User: The target is a putative pterin-4-alpha-carbinolamine dehydratase from Rhodospirillales: MAKLDTSTIEAALADLPGWTLAEDGLSIARSYKFRDFNAAFGFMGRVALMAEKMDHHPEWFNVYNKVDVTLTTHSDGGVTQKDIDLARFIEAIKS

The starting antibody Fv, numbered sequentially along each chain, is: VH: QVQLVQSGGGLVKPGGSLRLSCAASGFTINKFRTSWIRQAPGKGLEWVSDIQASDGKTEYADFVKGRLTISRDNVKNSMYLHMNSLRVEDTAVYYCARRNSPFDVWGQGTLVTVSA VL: EIVMTQSPGTLSLSPGETATLSCRASQMINEDYVAWYQQRRGQAPRLLIYGGDIHATDTPDRFRGSGSGTDFILTISRLEPEDFAVYYCQYYYKSDYTFGQGTKLEIK

Here is the predicted structure of the unmutated complex.
Amino acid sequence: MAKLDTSTIEAALADLPGWTLAEDGLSIARSYKFRDFNAAFGFMGRVALMAEKMDHHPEWFNVYNKVDVTLTTHSDGGVTQKDIDLARFIEAIKS
Amino acid sequence: QVQLVQSGGGLVKPGGSLRLSCAASGFTINKFRTSWIRQAPGKGLEWVSDIQASDGKTEYADFVKGRLTISRDNVKNSMYLHMNSLRVEDTAVYYCARRNSPFDVWGQGTLVTVSA
Amino acid sequence: EIVMTQSPGTLSLSPGETATLSCRASQMINEDYVAWYQQRRGQAPRLLIYGGDIHATDTPDRFRGSGSGTDFILTISRLEPEDFAVYYCQYYYKSDYTFGQGTKLEIK
Repeated sequence: MAKLDTSTIEAALADLPGWTLAEDGLSIARSYKFRDFNAAFGFMGRVALMAEKMDHHPEWFNVYNKVDVTLTTHSDGGVTQKDIDLARFIEAIKS
Repeated sequence: QVQLVQSGGGLVKPGGSLRLSCAASGFTINKFRTSWIRQAPGKGLEWVSDIQASDGKTEYADFVKGRLTISRDNVKNSMYLHMNSLRVEDTAVYYCARRNSPFDVWGQGTLVTVSA
Repeated sequence: EIVMTQSPGTLSLSPGETATLSCRASQMINEDYVAWYQQRRGQAPRLLIYGGDIHATDTPDRFRGSGSGTDFILTISRLEPEDFAVYYCQYYYKSDYTFGQGTKLEIK
């Protein structure tokens, strides 16, 4: 899995409307807000199961009903197809 | 801090030319699509042109195609709008803006006045 | 092509009140591609909300986006003096850069 060029990342993000590219171009991120902690934690649980299946895990932060998700591939030093794929699964999980 | 700083506007007669400048700091300009957006006095926002992140492909609105040219200098971390054959209806404040999902960073705006 | 129509053109309110600003798309769109911008007098626009209801950097919690289909709403609770400005909605799917014509929120 190789680091994606910027045009490929840009094209992928066009279909991921809440996702942004970091200032250094090396990660993508989105914030989610839920009704309560139960919904936020349930969301994180579903994402965690998928992340384990993919062997690709997010960096994330949760306070009550808010979940901040950042995706990058540390071994490749940037955004790879694994990051894009996980972002798409995360979007499919949220309802 | 992430910002876009503009310069280069002014008063010009119809048929004249100007170059607008937009310098990025806090991010690398060629990692994002960047655009020019204008606002005529008392009017709304109107997209003018953009330049793609990696390969530098350009797009232009129909009303300005052929008269305006967008370019980018990656060494100076800057974007430019080269304006030729200006018309009175081109009078507006011109903004440069970075696209990261929607337009998340805007320059302060540069006034271009085209008047006889 | 998509047209975004904002209403009302001007809304006159007092600090502390709640403003409701409407944006109507000419056809059904995905609300995740709706953004809202604030433009104070003499300043550049700034992004407030994108992805429907995701807050941009430094957007106060009193700003909320909502809506679906063709009807989208920016709600500003507990208006502060600095909130009296012009607000633009935008549809930003792929290469579409469609702005609404703006709603001016002015102090009564």

Advisor: All structures and binding effects here are computed predictions, not experimental findings.

User: Heavy-chain F27 grazes target E23, and heavy-chain S54 grazes target T6 and S7. Judge the candidate with F27->N and S54->D: does predicted binding drop?

Advisor: No, it is predicted to climb sharply, making this the working design. N27, in CDR-H1, hydrogen-bonds to E23's side chain and backbone. D54, in CDR-H2, does likewise with T6, despite the like charge of nearby target D5. These bonds probably outweigh those lost elsewhere to the target P17 backbone, though this comparison cannot divide the credit.

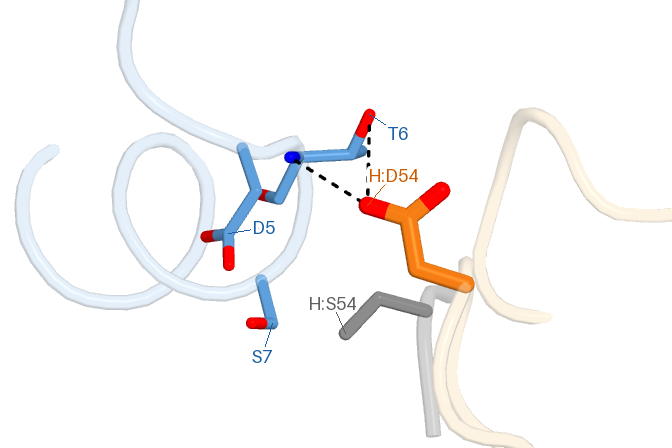
Heavy-chain S54->D beside target D5, T6 and S7, with the old side chain gray, the new one orange and target residues blue. Throughout, dashed lines are the polar contacts of just the one model drawn; a bond that most other predictions lack is treated as absent in the text.

User: Heavy-chain S101, in CDR-H3, brushes target G18, W19 and T20. True or false: S101->N strengthens predicted binding.

Advisor: False; predicted binding is essentially unchanged, so serine stays. Asparagine hydrogen-bonds to the backbone of target L13, L16 and W19, while light-chain K94 loses contact with target A14. The cost of burying a polar amide may cancel the gain.

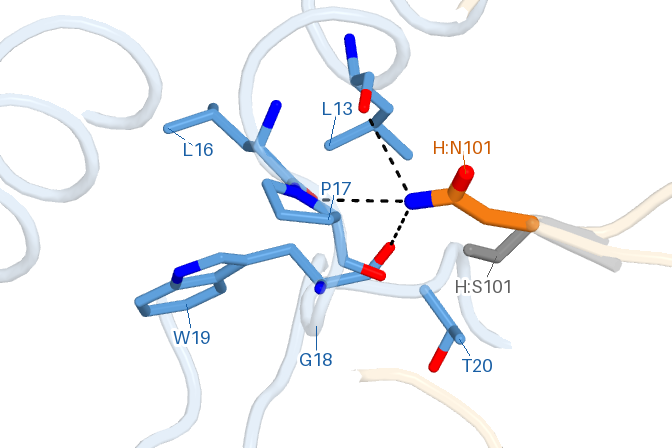
Heavy-chain S101->N beside target L13 and L16 through T20.

User: Light-chain framework residue Y50 rests against target G18 and T20. Could you help me understand how Y50->R affects recognition?

Advisor: Predicted recognition suffers, and tyrosine stays. Arginine keeps the T20 contact but loses G18, and packing against target T6 and A14 also slips. A flat ring probably covers the glycine better than a flexible, charged chain.

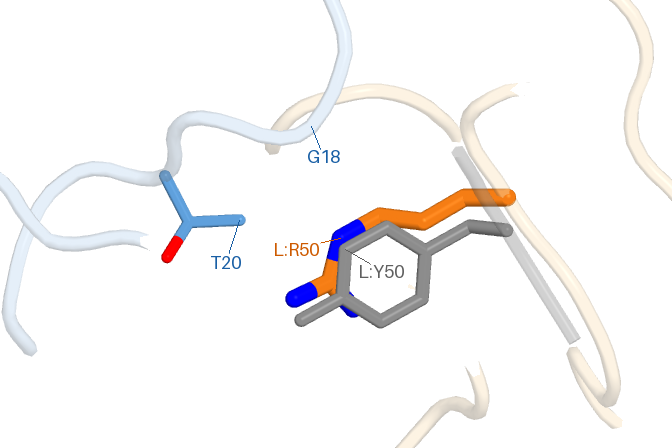
Light-chain Y50->R beside target G18 and T20.

User: Light-chain Y33, in CDR-L1, lies against target P17 and hydrogen-bonds to the target A14 backbone. Judge Y33->D: does predicted binding drop?

Advisor: Yes, it is predicted to drop steeply, with no reliable bound arrangement. Aspartate probably lacks both the surface to cover proline and the reach to bond with A14.

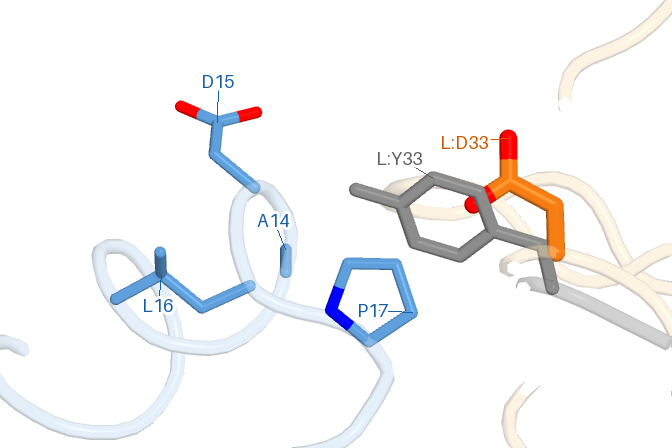
Light-chain Y33->D beside target A14 through P17.

User: Heavy-chain F32, in CDR-H1, sits against target L21 and E23. True or false: F32->Y strengthens modelled binding.

Advisor: False; modelled binding gets weaker. Tyrosine keeps the L21 contact and hydrogen-bonds to the backbone of target L21 and A22, while heavy-chain K31 gains a bond to the E23 backbone. However, the ring no longer leans on E23. The new bonds may not repay that loss and the cost of stripping water from the hydroxyl.

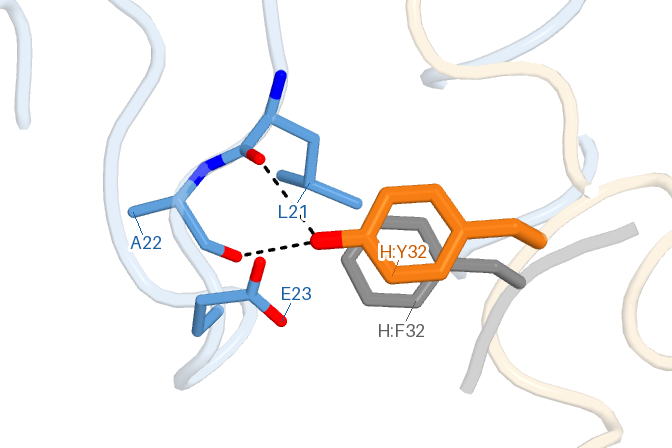
Heavy-chain F32->Y beside target L21, A22 and E23.

User: Light-chain D32 touches target P17 and forms a salt bridge with target K94, near target E91. Light-chain I54 contacts target G18 and R30. How do D32->N and I54->L together affect recognition?

Advisor: Predicted recognition suffers badly. N32 keeps P17 but loses the salt bridge, and L54 keeps G18 but loses R30. Either loss could matter, and easing the repulsion from E91 apparently does not compensate.

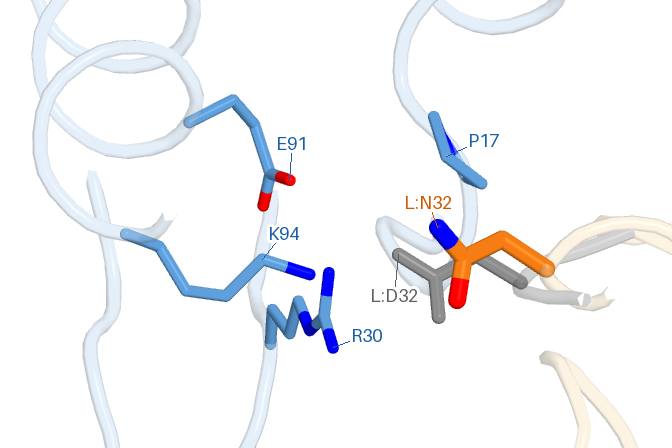
Light-chain D32->N beside target P17, R30, E91 and K94.

User: Heavy-chain R99 has no lasting target contact. Light-chain D32 pairs with target K94, while light-chain K94 touches target A14 and pairs with target D15. True or false: heavy-chain R99->Q with light-chain D32->L and K94->S strengthens predicted binding.

Advisor: False; predicted binding gets much weaker, and the complex is too uncertain to read contacts from. Removing the salt bridges is a plausible cause, though R99 could also support the shape of CDR-H3.

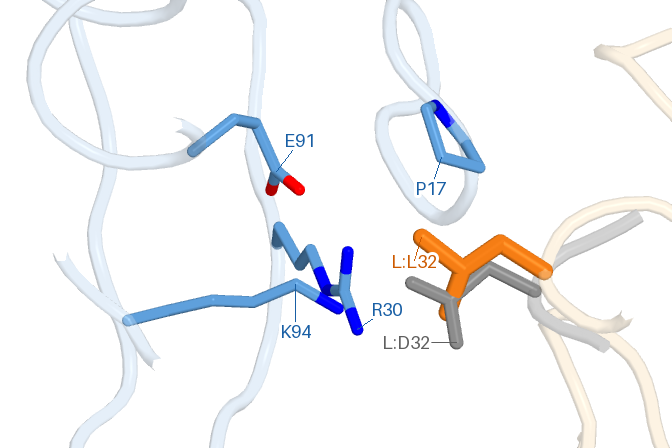
Light-chain D32->L, overlaid on the earlier design's pose, beside target P17, R30, E91 and K94.

User: Heavy-chain N27 hydrogen-bonds to target E23, heavy-chain K31 skims target T6 and E23 through G25, and heavy-chain R99 has no regular target partner. Judge N27->F, K31->E and R99->Q together: does predicted binding drop?

Advisor: Yes, it drops in the prediction. F27 and E31 make only glancing contacts, and Q99 makes none that last. Heavy-chain D54 loses its hold on T6, although the heavy-chain A53 backbone gains a bond to target E10. Lost hydrogen bonds and a new negative charge near target E23 and D24 may both contribute.

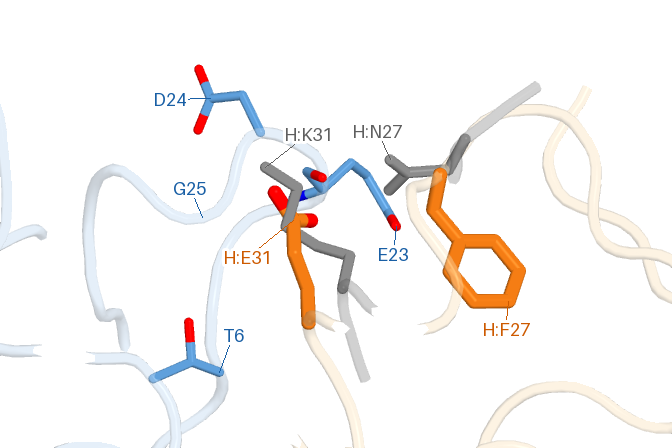
Heavy-chain K31->E and N27->F beside target T6, E23, D24 and G25.

User: Heavy-chain R98 forms a salt bridge with target E23, as light-chain K94 does with target D15. I wonder what heavy-chain R98->N with light-chain K94->L does to recognition.

Advisor: Predicted recognition suffers greatly, and no dependable pose emerges. Each substitution removes a positive partner from an acidic target residue, which probably explains the decline, but their shares are unknown.

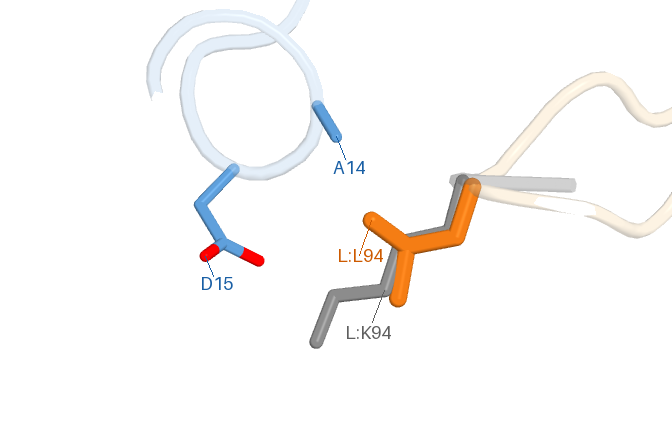
Light-chain K94->L, overlaid on the earlier design's pose, beside target A14 and D15.

User: Heavy-chain N27 bonds to target E23, heavy-chain K31 skims that same loop, and light-chain D32 pairs with target K94. Judge N27->D, K31->Y and D32->H together: does predicted binding drop?

Advisor: Yes, a large drop is predicted, with the antibody's placement unresolved. D27 may repel E23, and H32 presumably forfeits the salt bridge. The tyrosine's effect cannot be separated from these.

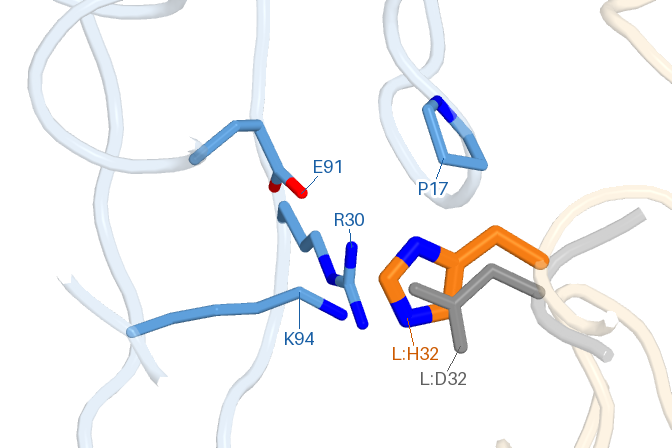
Light-chain D32->H, overlaid on the earlier design's pose, beside target P17, R30, E91 and K94.

User: On the light chain, Y33 holds target A14 and P17, I54 contacts target G18 and R30, and Y92 grazes G18. True or false: combining Y33->E, I54->P and Y92->W strengthens predicted binding.

Advisor: False; predicted binding gets far weaker, without a trustworthy pose. An acid again replaces the Y33 ring, echoing the aspartate result. Proline could also distort CDR-L2, and tryptophan could crowd the target loop.

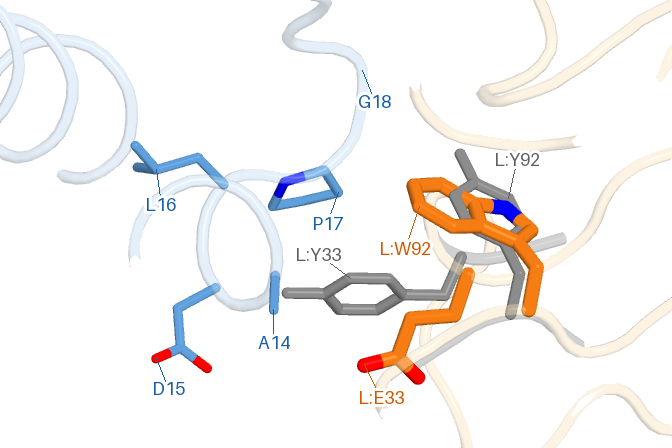
Light-chain Y33->E and Y92->W, overlaid on the earlier design's pose, beside target A14 through G18.

User: Light-chain G51 lightly touches target G18 and R30, and light-chain Y92 just reaches G18. Can you explain the effect of G51->Y with Y92->T on recognition?

Advisor: Modelled recognition suffers severely, and the new contacts cannot be assigned. The faint original contacts explain little. Perhaps tyrosine does not fit in glycine's space, or threonine leaves a gap where the Y92 ring sits.

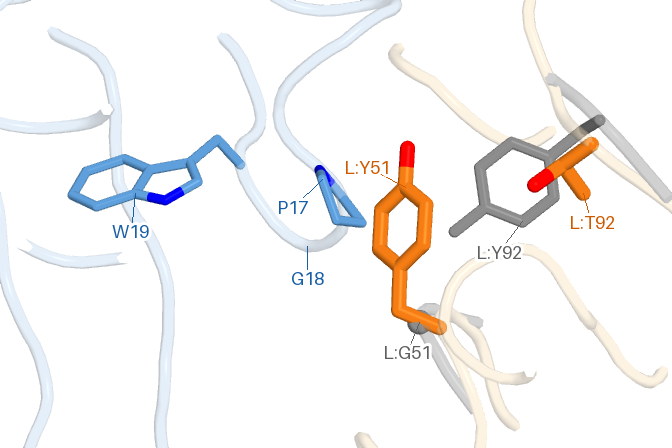
Light-chain G51->Y and Y92->T beside target P17, G18 and W19.

User: Heavy-chain D54 nestles against target T6 and hydrogen-bonds to it, close to target D5. Judge the reversion D54->S: does predicted binding drop?

Advisor: Yes, predicted binding drops. Serine bonds to target S7 but gives up T6, and light-chain K94 loses contact with target A14. This isolates a benefit from aspartate, probably because a carboxylate suits the exposed backbone amides at the start of the target's helix.

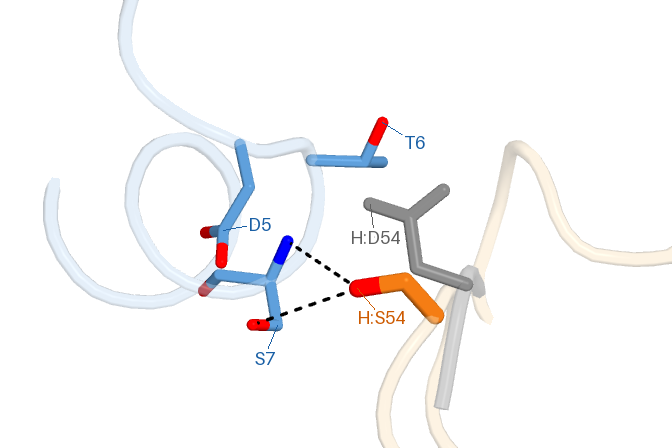
Heavy-chain D54->S beside target D5, T6 and S7.

User: Heavy-chain N27 hydrogen-bonds to target E23, and light-chain Y93 to target D15. True or false: N27->D with Y93->D strengthens computed binding.

Advisor: False; computed binding gets much weaker, and no convincing complex forms. Both substitutions replace a hydrogen-bond donor with a negative charge facing an acidic residue, so repulsion at either site is plausible.

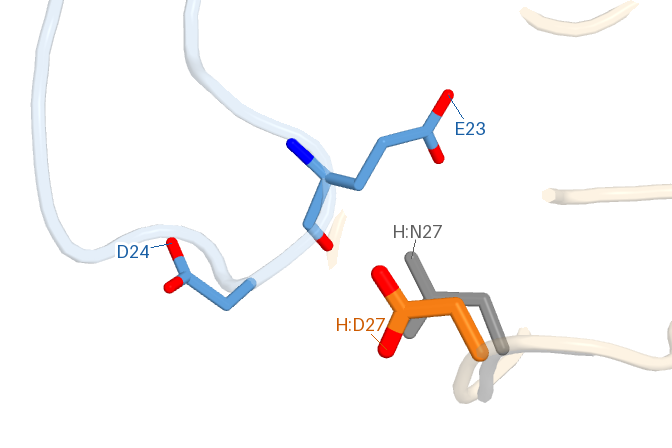
Heavy-chain N27->D beside target E23 and D24.

User: Heavy-chain K31 only skims target T6, E23, D24 and G25. I wonder how K31->R alone affects recognition.

Advisor: Predicted recognition improves, and this candidate becomes the working design. Arginine hydrogen-bonds to the E23 backbone and lies against D24. Since the charge is unchanged, its longer reach and broad guanidinium group probably make the difference.

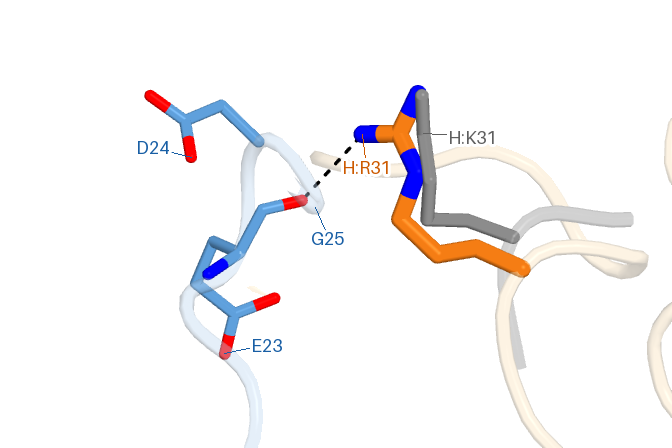
Heavy-chain K31->R beside target E23, D24 and G25.

User: Heavy-chain R31 now engages target E23 and D24, heavy-chain S101 brushes target G18 through T20, and light-chain Y93 bonds to target D15. Judge R31->I, S101->N and Y93->K together: does predicted binding drop?

Advisor: No, it is predicted to climb, and all three substitutions enter the working design. I31 rests on D24 and bonds through its backbone to target T6. N101 bonds to the backbone of target L13, L16 and W19 and touches target P17, while K93 has no stable target contact.

Heavy-chain Q52 gains contacts with target S7 and E10, and heavy-chain F32 settles against E23, although heavy-chain N27 loses its bonds there. S101->N alone makes little difference in the earlier design, so the gain may come from the other substitutions or from the combination.

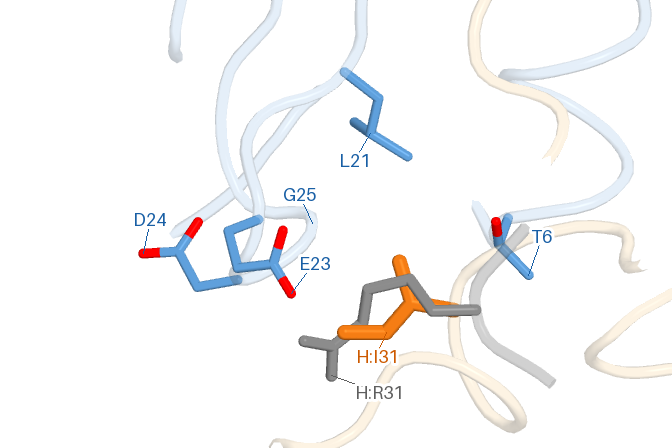
Heavy-chain R31->I beside target T6, L21 and E23 through G25.

User: Heavy-chain I31 spans target T6 and D24. True or false: I31->E strengthens predicted binding.

Advisor: False; predicted binding gets far weaker, so isoleucine stays. Glutamate merely grazes target T6 and E23. Heavy-chain V2 and F32 lose their packing against E23, and heavy-chain Q52 loses its bond to target E10. Repulsion from the acidic loop probably unsettles this region, outweighing a new salt bridge between light-chain D32 and target R30.

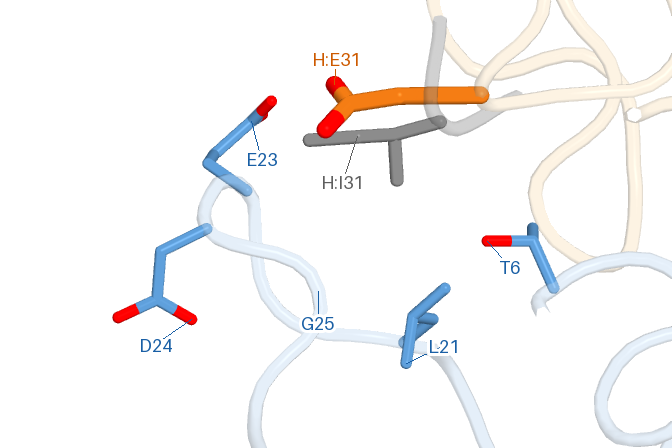
Heavy-chain I31->E beside target T6, L21 and E23 through G25.

User: Heavy-chain N101 bonds to the backbone of target L13, L16 and W19, and light-chain Y33 to that of target A14. Both touch target P17. What do N101->D and Y33->F together mean for recognition?

Advisor: Predicted recognition suffers heavily, leaving no credible pose, and neither substitution is kept. Aspartate cannot donate hydrogen bonds to backbone carbonyls as asparagine can, and phenylalanine lacks tyrosine's hydroxyl. The shapes change little, so lost donors or a buried charge are likely causes.

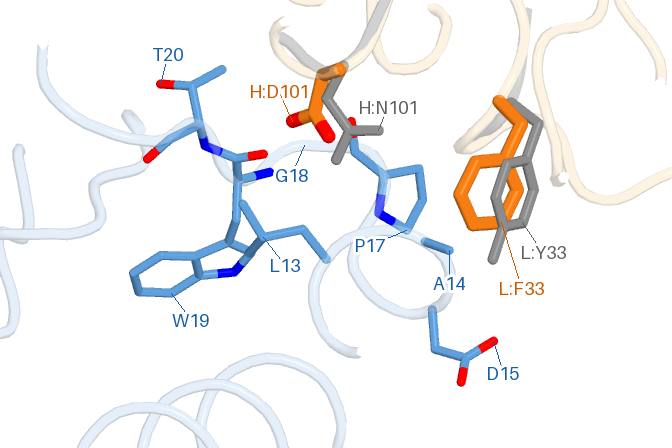
Heavy-chain N101->D and light-chain Y33->F, overlaid on the earlier design's pose, beside target L13, A14, P17 and W19.

User: Which design comes out best overall?

Advisor: It carries heavy-chain F27->N, K31->I, S54->D and S101->N with light-chain Y93->K. It is predicted to bind far better than the start, with a confidently modelled interface.

Its sequence is: VH: QVQLVQSGGGLVKPGGSLRLSCAASGNTINIFRTSWIRQAPGKGLEWVSDIQADDGKTEYADFVKGRLTISRDNVKNSMYLHMNSLRVEDTAVYYCARRNNPFDVWGQGTLVTVSA VL: EIVMTQSPGTLSLSPGETATLSCRASQMINEDYVAWYQQRRGQAPRLLIYGGDIHATDTPDRFRGSGSGTDFILTISRLEPEDFAVYYCQYYKKSDYTFGQGTKLEIK

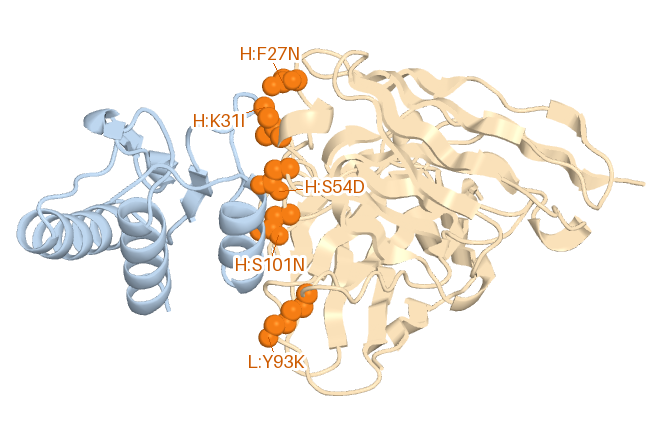
The whole final complex, with the target pale blue, the binder pale orange and side chains that differ from the start as orange spheres.

User: What does this target want from a binder?

Advisor: Along the target's helix from T6 to E10, the predictions favor aspartate at heavy-chain 54 to accept backbone hydrogen bonds, with heavy-chain R33 and Q52 engaging E10. At the target's L21 to D24 loop, they favor phenylalanine at heavy-chain 32 and a side chain at heavy-chain 31 that rests on D24, either arginine or, alongside its companion substitutions, isoleucine. Heavy-chain R98 pairs with target E23 and heavy-chain N100 bonds to target L21, though neither is varied alone.

Around target P17 and G18, they favor tyrosines at light-chain 33 and 50. Evidence from combined substitutions also supports keeping asparagine at heavy-chain 101 and, on the light chain, acidic D32, small G51, hydrophobic I54 and aromatic Y92.

The predictions argue against acids at heavy-chain 31 and light-chain 33 and, less certainly, at heavy-chain 27 and 101 and light-chain 93. They also discourage removing salt-bridge partners or trading aromatic packing for extra hydrogen bonds.